A binder at this site on Ribonuclease 3 from Verrucomicrobiales had to cover a largely helical surface where small nonpolar side chains lie among lysine, arginine and glutamate. Burying the former meant also accommodating the charges around them.

Target sequence: MTIEERLGYHFKDPSLLEVALSHPSLSSEIRPAPRDNQRLEFLGDAVLELAVTDYLYQSHPDFQEGVLTKLRSSVVSKPALATTAVRLEIGKELKMSNGEEGSGGRMRASNLADAMESLFGAIYLDAGFTAAREIILRILEPEFEQLDPDTTQGNSKGELQEILQKLSPESPDYNITSEEGPPHSRTFVASVNWMNEELGTGEGPSKKSAETAAATKALQLKLWEKKSS

Starting minibinder, 77 residues: MEELKKKLLEKKEEVKKILEENGLSVEYESDDTKDGDAMMIMRVPGTDDYVVIFVEYKDEDSGEFKVEVRKVRPISR

Predicted complex (target, then binder):
């Protein structure tokens, strides 16, 4: 697979891709110094942050800022971006000095993370923000699928279970009732059921976040209270 | 500064030994200590899976380390 196939994007201006993959160490070996990826990294950091922030904000209207911030950092952090670069096999595409390569530069976390941001910056310049946002979210889909808002902050599932356990030994049961959208923008819908009654539904970008939203909705509706008459 | 980098590298080697004793092998290793962290990539034997291990200071004052582990499969596989 080519790098463009692995990214899911074909550059109209291939020089943007070339610059995004050019490590600053090249200036020690090539005269005149070629353009490197540092300016694209600067731009790509903002593009990435906006794309992810916008997605999380729209997908979780009931989450507090602190939860959104923690979810965002788990996807755009240095370890997360380096992991994404390993999955996309970016290290072998980097251009760098012999010295940088000899010291392990192709698999250095900072080089990998910088390259991801530089690629996102390059895609933005080539295609605009709407296209870059869509490509970024598709690339980061595996990271979004692993998010668990309950382990990050908030514990709506735990709170719901504690309340319901006061009324019955039965625990709530969660089901994914639909899954829609393209692979990089999938929306899951979950329901939470208790004693054969649906207490709430919710949606999110992952099965776990949809279940948490369903629990949150159940806590708002409090249908177990309406049936105590 | 130099003492903190030494402790970081010692923690990385400690984690590496534990994982190697449990059947993982280091395929790639970097010493990116300028940012106060280190990364290892280990292959899961008999599979196409990799484990990315990230070691960083949790708090410089306490000397505690945070170890993050992320599983990844290269897209070509």
């Amino acid at each position: 697979m080519t790098i463009e196939e692995r990214l899911g994007y074909h550059f109209k201006d291939p020089s943007l891709l070339e610059v995004a993959l050019s490590h600053p160490s090249l200036s020690s070996e090539i005269r005149p110094a070629p353009r490197d990826n540092q300016r694209l990294e600067f731009l790509g950091d903002a593009v990435l942050e906006l794309a992810v922030t916008d997605y999380l904000y729209q997908s979780h209207p009931d989450f507090q800022e602190g939860v959104l911030t923690k979810l965002r950092s788990s996807v755009v952090s240095k370890p997360a971006l380096a992991t994404t670069a390993v999955r996309l096999e970016i290290g072998k595409e980097l251009k760098m000095s012999n010295g940088e390569e000899g010291s392990g530069g192709r698999m250095r976390a900072s080089n990998l993370a910088d390259a991801m941001e530089s690629l996102f910056g390059a895609i933005y310049l080539d295609a605009g923000f709407t296209a870059a946002r869509e490509i970024i979210l598709r690339i980061l889909e595996p990271e979004f699928e692993q998010l668990d808002p309950d382990t990050t902050q908030g514990n709506s599932k735990g709170e719901l279970q504690e309340i319901l356990q006061k009324l019955s030994p039965e625990s709530p049961d969660y089901n994914i009732t639909s899954e829609e959208g393209p692979p990089h923008s999938r929306t899951f819908v979950a329901s939470v059921n208790w004693m054969n009654e649906e207490l709430g539904t919710g949606e999110g970008p992952s099965k776990k976040s949809a279940e948490t939203a369903a629990a949150t909705k159940a806590l708002q509706l409090k249908l177990w209270e309406k049936k105590s008459s | 500064m130099e003492e903190l980098k030494k402790k970081l590298l010692e923690k990385k080697e400690e984690v590496k030994k534990i994982l190697e004793e449990n059947g993982l092998s280091v395929e790639y290793e970097s010493d990116d200590t300028k940012d106060g962290d280190a990364m290892m990539i280990m292959r899961v034997p008999g599979t196409d899976d990799y484990v990315v291990i990230f070691v960083e200071y949790k708090d410089e004052d306490s000397g505690e380390f945070k170890v993050e582990v992320r599983k990844v499969r290269p897209i070509s596989r």

The binder presented a sheet to the target's P79, T83, V86 and A109, with aspartates near the target's K78 and its own terminal loop beside the target's R87 and E89. All structures and effects on binding were computed, and none was checked by experiment. Each mutant was built from and compared with the best design so far, called the reference.

The first mutant combined R73Y and P74H in the terminal loop, where R73 grazed the target's R87 and P74 rested on its E89. Compared with the reference, it was predicted to reduce affinity. Neither new residue held a steady contact, the binder shifted, and its I75 lost a backbone hydrogen bond to the target's R87. The loop probably no longer sat properly against the surface.

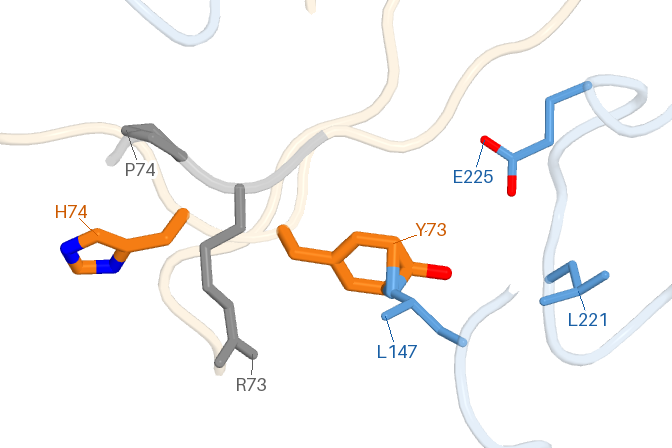
R73Y and P74H near the target's L147, L221 and E225, with the old binder laid onto the new pose, old side chains in gray, new ones in orange and target residues in blue. The close-ups each come from a single predicted structure, whose polar contacts are dashed; the text counts only contacts that most of the models share.

D37E lengthened an aspartate paired with the target's K78, while P74A removed the ring lying on its E89. In terms of binding, the pair presumably made the binder inferior to the reference. E37 kept the salt bridge and also packed against the lysine, but A74 made no lasting contact, so the loop seemed the likelier source of the loss.

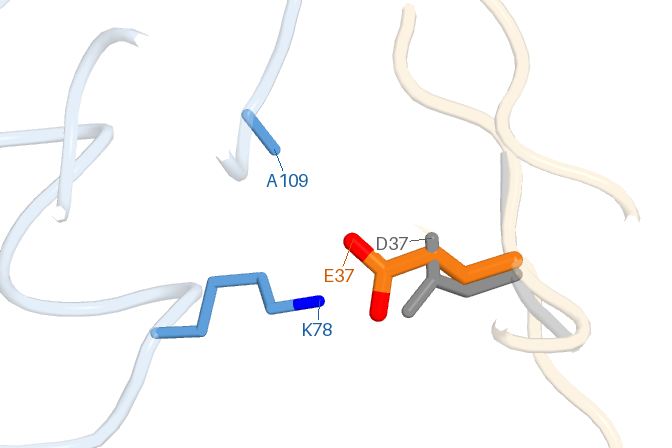
D37E beside the target's K78 and A109, with the old binder overlaid on the new pose.

R70Q came with P74T, again replacing the proline on the target's E89. R70 lay across the target's P79, A80 and T83, hydrogen bonded to the S74 backbone and formed a salt bridge with E143. If tested, this mutant would be expected to fall behind the reference. T74 still touched E89, but Q70 retained only T83. Glutamine apparently lacked the reach and charge to do the arginine's job.

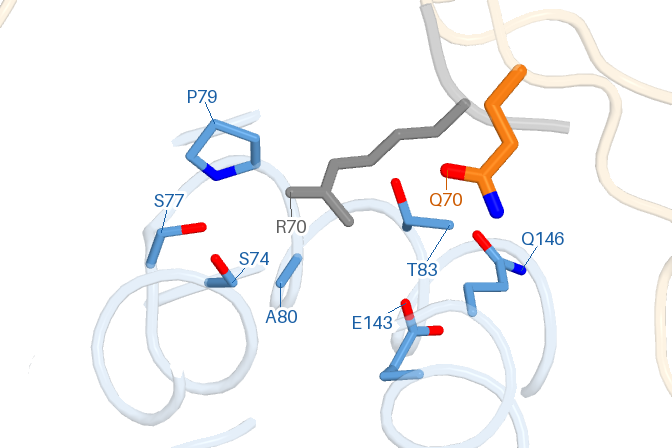
R70Q with the target's S74, P79, A80, T83 and E143.

F54Q altered a ring packed on the target's P79 and A109, and I75V shortened a residue touching its R6, R87 and L88. Next to the reference, the mutant bound about equally well in the prediction. Q54 kept P79, while V75 kept R6, R87 and the backbone hydrogen bond. Contacts with A109 and L88 disappeared, as did the salt bridge from the binder's D37, suggesting some slack in these interactions.

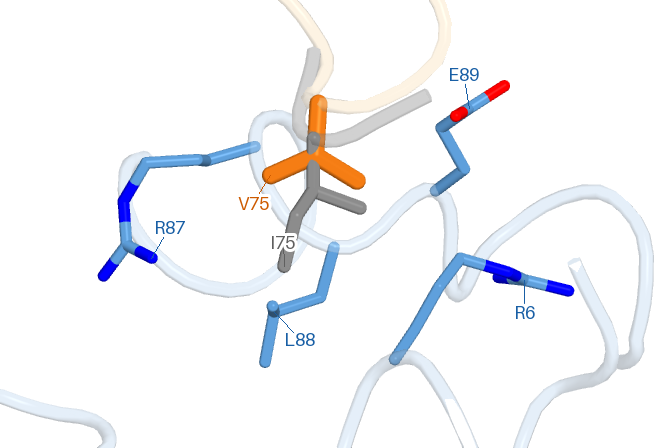
I75V among the target's R6, R87, L88 and E89.

V52R and P74R placed arginines where valine had brushed the target's T83 and V86 and proline had met its E89. Swapped into the reference, they severely impaired predicted binding. No reliable pose emerged, so there were no contacts to interpret. Burying a long, charged side chain near V86 could plausibly have been costly, though either mutation might have been responsible.

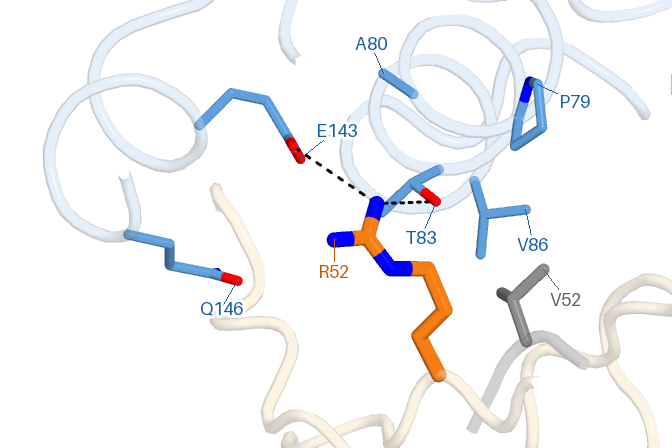
V52R near the target's T83, V86 and E143.

R73Y was next paired with P74M, replacing the residues beside the target's R87 and E89, respectively. The computed comparison put this mutant far below the reference. Its placement on the target was uncertain. Both mutants carrying Y73 had now fared poorly, but both also lacked the proline, so the tyrosine could not be singled out.

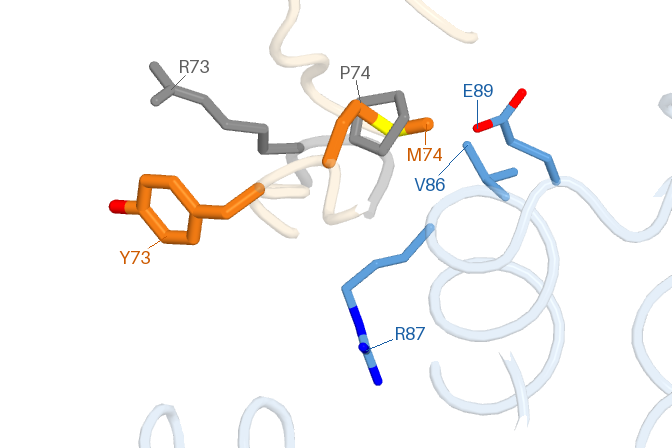
R73Y and P74M beside the target's V86, R87 and E89.

V52I enlarged the valine grazing the target's T83 and V86, and V72R replaced the one packed against T83, V86 and R87. Relative to the reference, the pair was predicted to reduce affinity sharply. The model settled on no trustworthy pose. I suspected the arginine, which put bulk and positive charge in a snug spot beside the target's R87, but its effect was not isolated.

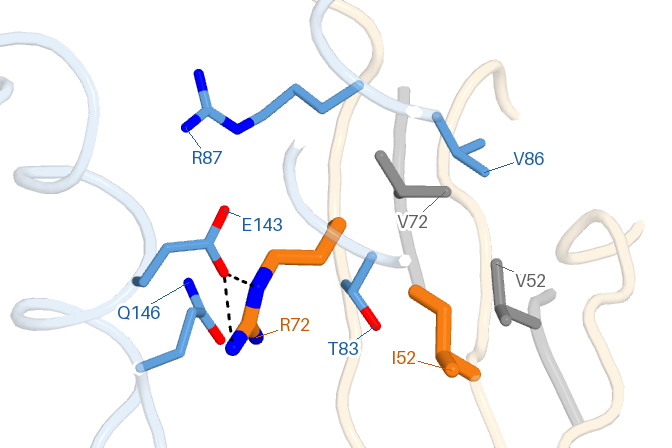
V52I and V72R near the target's T83, V86 and R87.

I41V, V69M and P74Y came together. I41 touched the target's V86 and M107, V69 had no steady target contact, and P74 lay on the target's E89. For binding, the combination presumably made the binder superior to the reference, and it became the new reference. Y74 covered V86 as well as E89, V41 kept only V86, and M69 stayed out of the interface. The binder's S76 lost its backbone hydrogen bond to E89. Broader cover from the tyrosine may have helped, although the credit could not be divided.

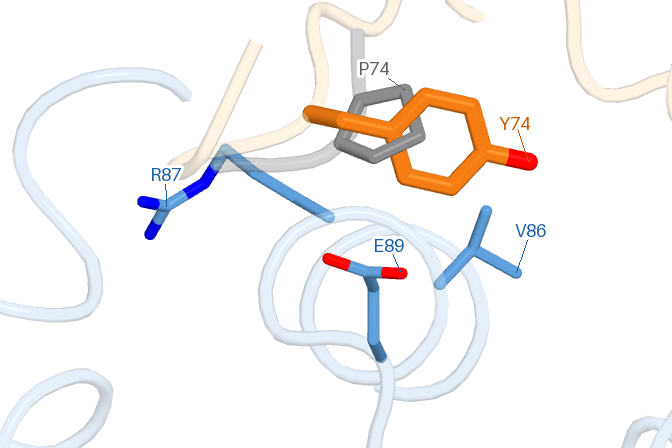
P74Y beside the target's V86, R87 and E89.

V52L, Y74L and I75E followed. V52 now packed on the target's T83 and V86, Y74 on its V86 and E89, and I75 on its R6 and L88, with the backbone bond to R87. In a test, this mutant would be expected to trail the reference. Both leucines kept their predecessors' partners, and E75 added a salt bridge to R87, while the binder's V41 lost V86. The contacts did not clearly explain the decline, though partly burying a carboxylate may have cost more than the bridge returned.

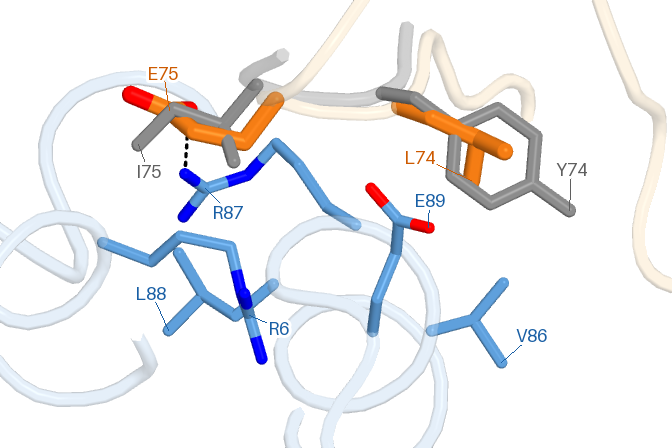
Y74L and I75E with the target's R6, V86, R87, L88 and E89.

D35H, E68Q and I75L changed an aspartate paired with the target's K78, a glutamate resting on its P79, and the isoleucine bonded through its backbone to the target's R87. Beside the reference, the mutant bound less well in the model. Q68 still touched P79, but H35 only skimmed K78 and S110, and L75 packed on R6 and L88 without the backbone bond. Losing either the salt bridge or that bond could have accounted for the result.

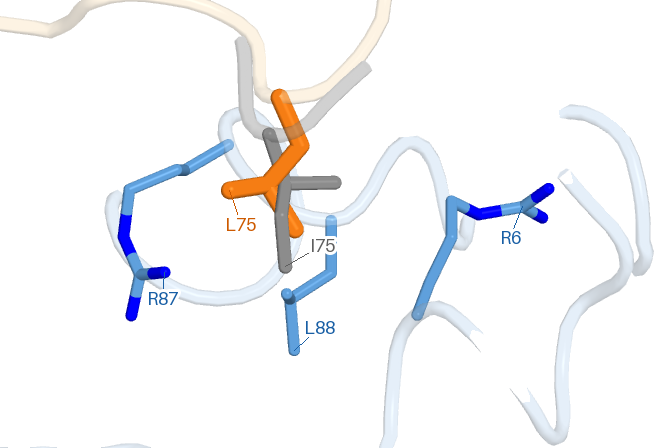
I75L among the target's R6, R87 and L88.

D31E was combined with I75E. The backbone of D31 hydrogen bonded to the target's R108, and I75 held the loop against the target's R6, R87 and L88. Introduced into the reference, these mutations weakened predicted binding. E31 preserved its bond, but E75 kept none of the old interactions and made only a salt bridge to R87. The neighboring Y74 also lost its hold. Here too, glutamate seemed a poor substitute for a nonpolar side chain.

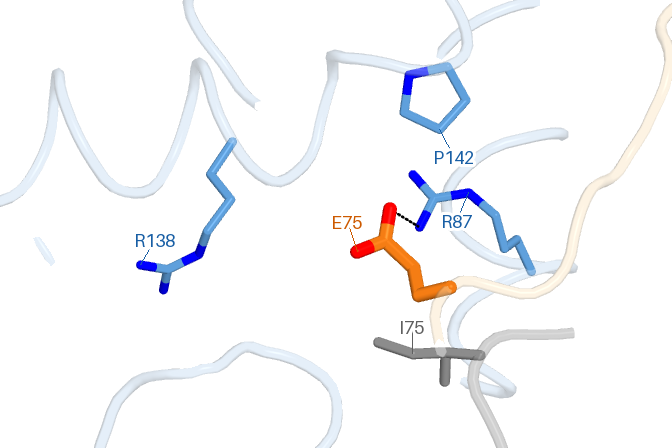
I75E near the target's R87, R138 and P142, with the old binder overlaid on the new pose.

Y28V, K66L and R70N replaced a tyrosine on the target's M107, a lysine with no steady contact, and the arginine stretching past the target's P79 to E143. The calculation placed this mutant far behind the reference. V28 still met M107 and L66 remained uninvolved, but N70 reached only T83, with a hydrogen bond, and the binder shifted. As with glutamine, a shorter neutral amide probably could not replace the arginine's packing and charge.

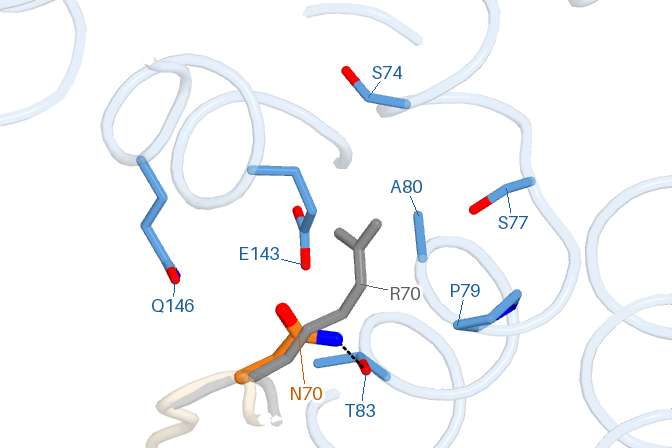
R70N with the target's S74, P79, A80, T83 and E143.

Y28G removed the ring on the target's M107, and Y74P restored proline where tyrosine had covered its V86 and E89. Compared with the reference, this mutant was predicted to enhance affinity, and it took over as the reference. G28 barely reached M107 and P74 touched only E89, but the binder's S30 now packed on the target's G104 and R108. The binder's R70 lost its bond to the target's S74, and its E68 eased off P79. Removing the bulk at position 28 may have let the first strand settle closer. Evidently, tyrosine at 74 was not essential.

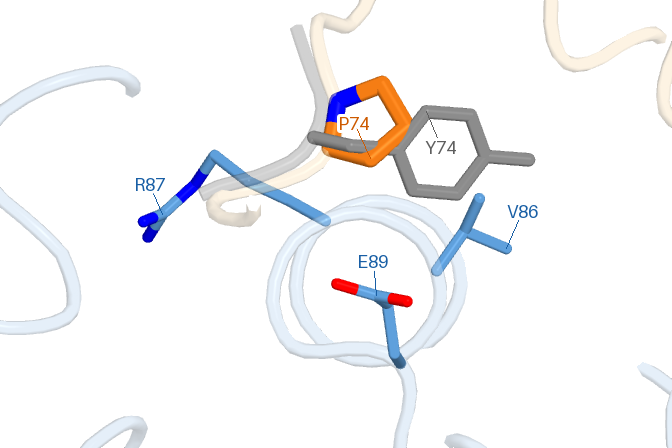
Y74P beside the target's V86, R87 and E89.

S30G and E68Q changed the serine against the target's G104 and R108 and a glutamate now only grazing its P79. In terms of binding, they presumably left the binder on par with the reference. G30 made only faint contacts with G104, M107 and R108, and Q68 still grazed P79. The serine's packing therefore seemed dispensable, which cautioned against crediting it for the previous gain.

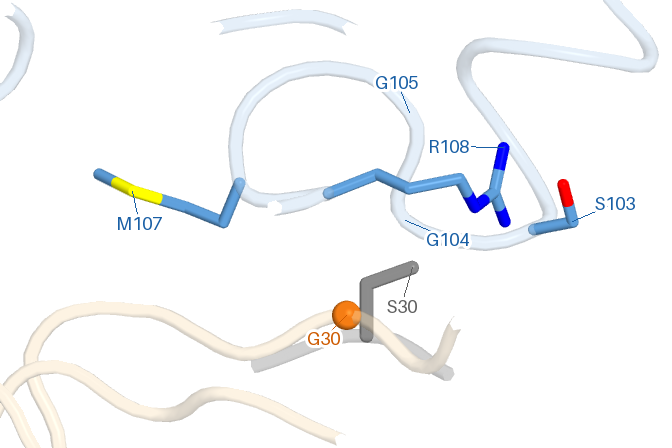
S30G near the target's G104, M107 and R108.

K5V and V51L, at binder positions without steady target contacts, accompanied E68Q at the fringe of the target's P79. If tested, this mutant would be expected to come out level with the reference. V5 and L51 stayed clear of the target, and Q68 barely met P79. The charge at 68 appeared to matter little.

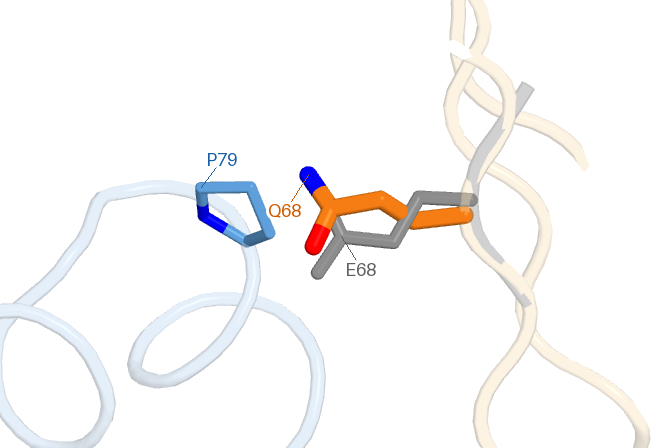
E68Q beside the target's P79.

E29K and S30D altered the first strand, where E29 skimmed the target's G104 and M107 and S30 packed on its G104 and R108. Next to the reference, the mutant bound more weakly in the prediction. K29 met the target's S103, while D30 hardly touched R108 despite their opposite charges. The binder shifted and, although it gained some packing, both its D35 and D37 lost their salt bridges to the target's K78. That displacement was the likely cost.

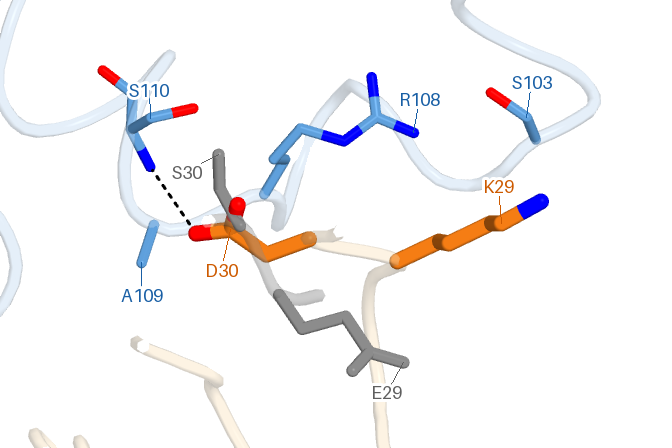
E29K and S30D near the target's S103, R108, A109 and S110, with the old binder overlaid on the new pose.

D31N and M39F replaced the aspartate whose backbone bonded to the target's R108 and the methionine packed on its A109 and L112. Swapped into the reference, they impaired predicted binding. F39 spread further, adding the target's A82, V86 and M107, but N31 lost the backbone bond and the binder's S30 came off the target's G104. The larger ring may have nudged the strand away, or the aspartate's charge may have mattered.

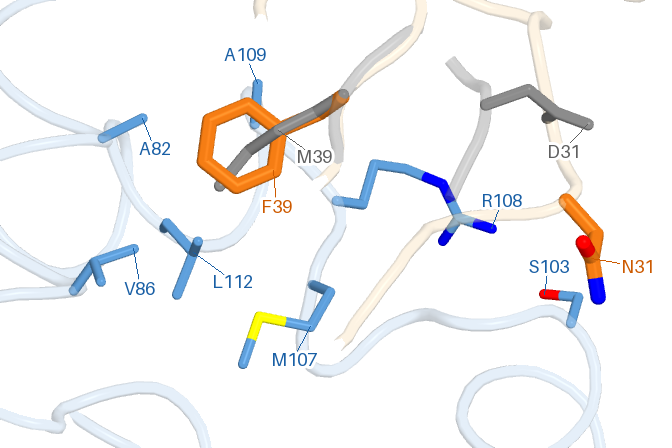
D31N and M39F among the target's A82, V86, M107, R108, A109 and L112.

The best design overall was the one reached with Y28G and Y74P. It differed from the start only by Y28G, I41V and V69M, had a confidently modeled interface, and was predicted to bind far better.

Final design: MEELKKKLLEKKEEVKKILEENGLSVEGESDDTKDGDAMMVMRVPGTDDYVVIFVEYKDEDSGEFKVEMRKVRPISR

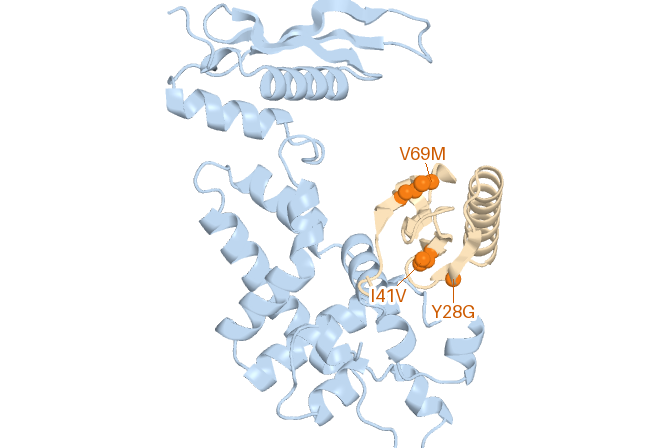
The final complex, with the target in pale blue, the binder in pale orange and the side chains that differ from the start as orange spheres.

For this target, the predictions favored a nonpolar sheet face flanked by well-placed charges. In the middle, the binder's M39, V41, V52, F54 and V72 covered the target's P79, A82, T83, V86, A109 and L112, with some latitude at 54. The binder's R70 supplied a long, positive side chain that crossed P79 and T83 to reach E143, while its D32, D35 and D37 surrounded the target's K78. Along the first strand, the models favored little bulk at binder positions 28 and 30, with D31 and D32 hydrogen bonded to the target's R108 and S110. In the terminal loop, they favored proline or tyrosine at 74, and isoleucine or valine at 75 with its backbone bonded to the target's R87.

The mutations to avoid, with the caveat that none was tried alone, were arginine at binder positions 52 and 72, short amides at 70, tyrosine at 73, glutamate at 75, and anything that pulled the aspartates away from the target's K78. Extra packing or a new salt bridge did not raise predicted affinity when existing interactions were lost alongside it.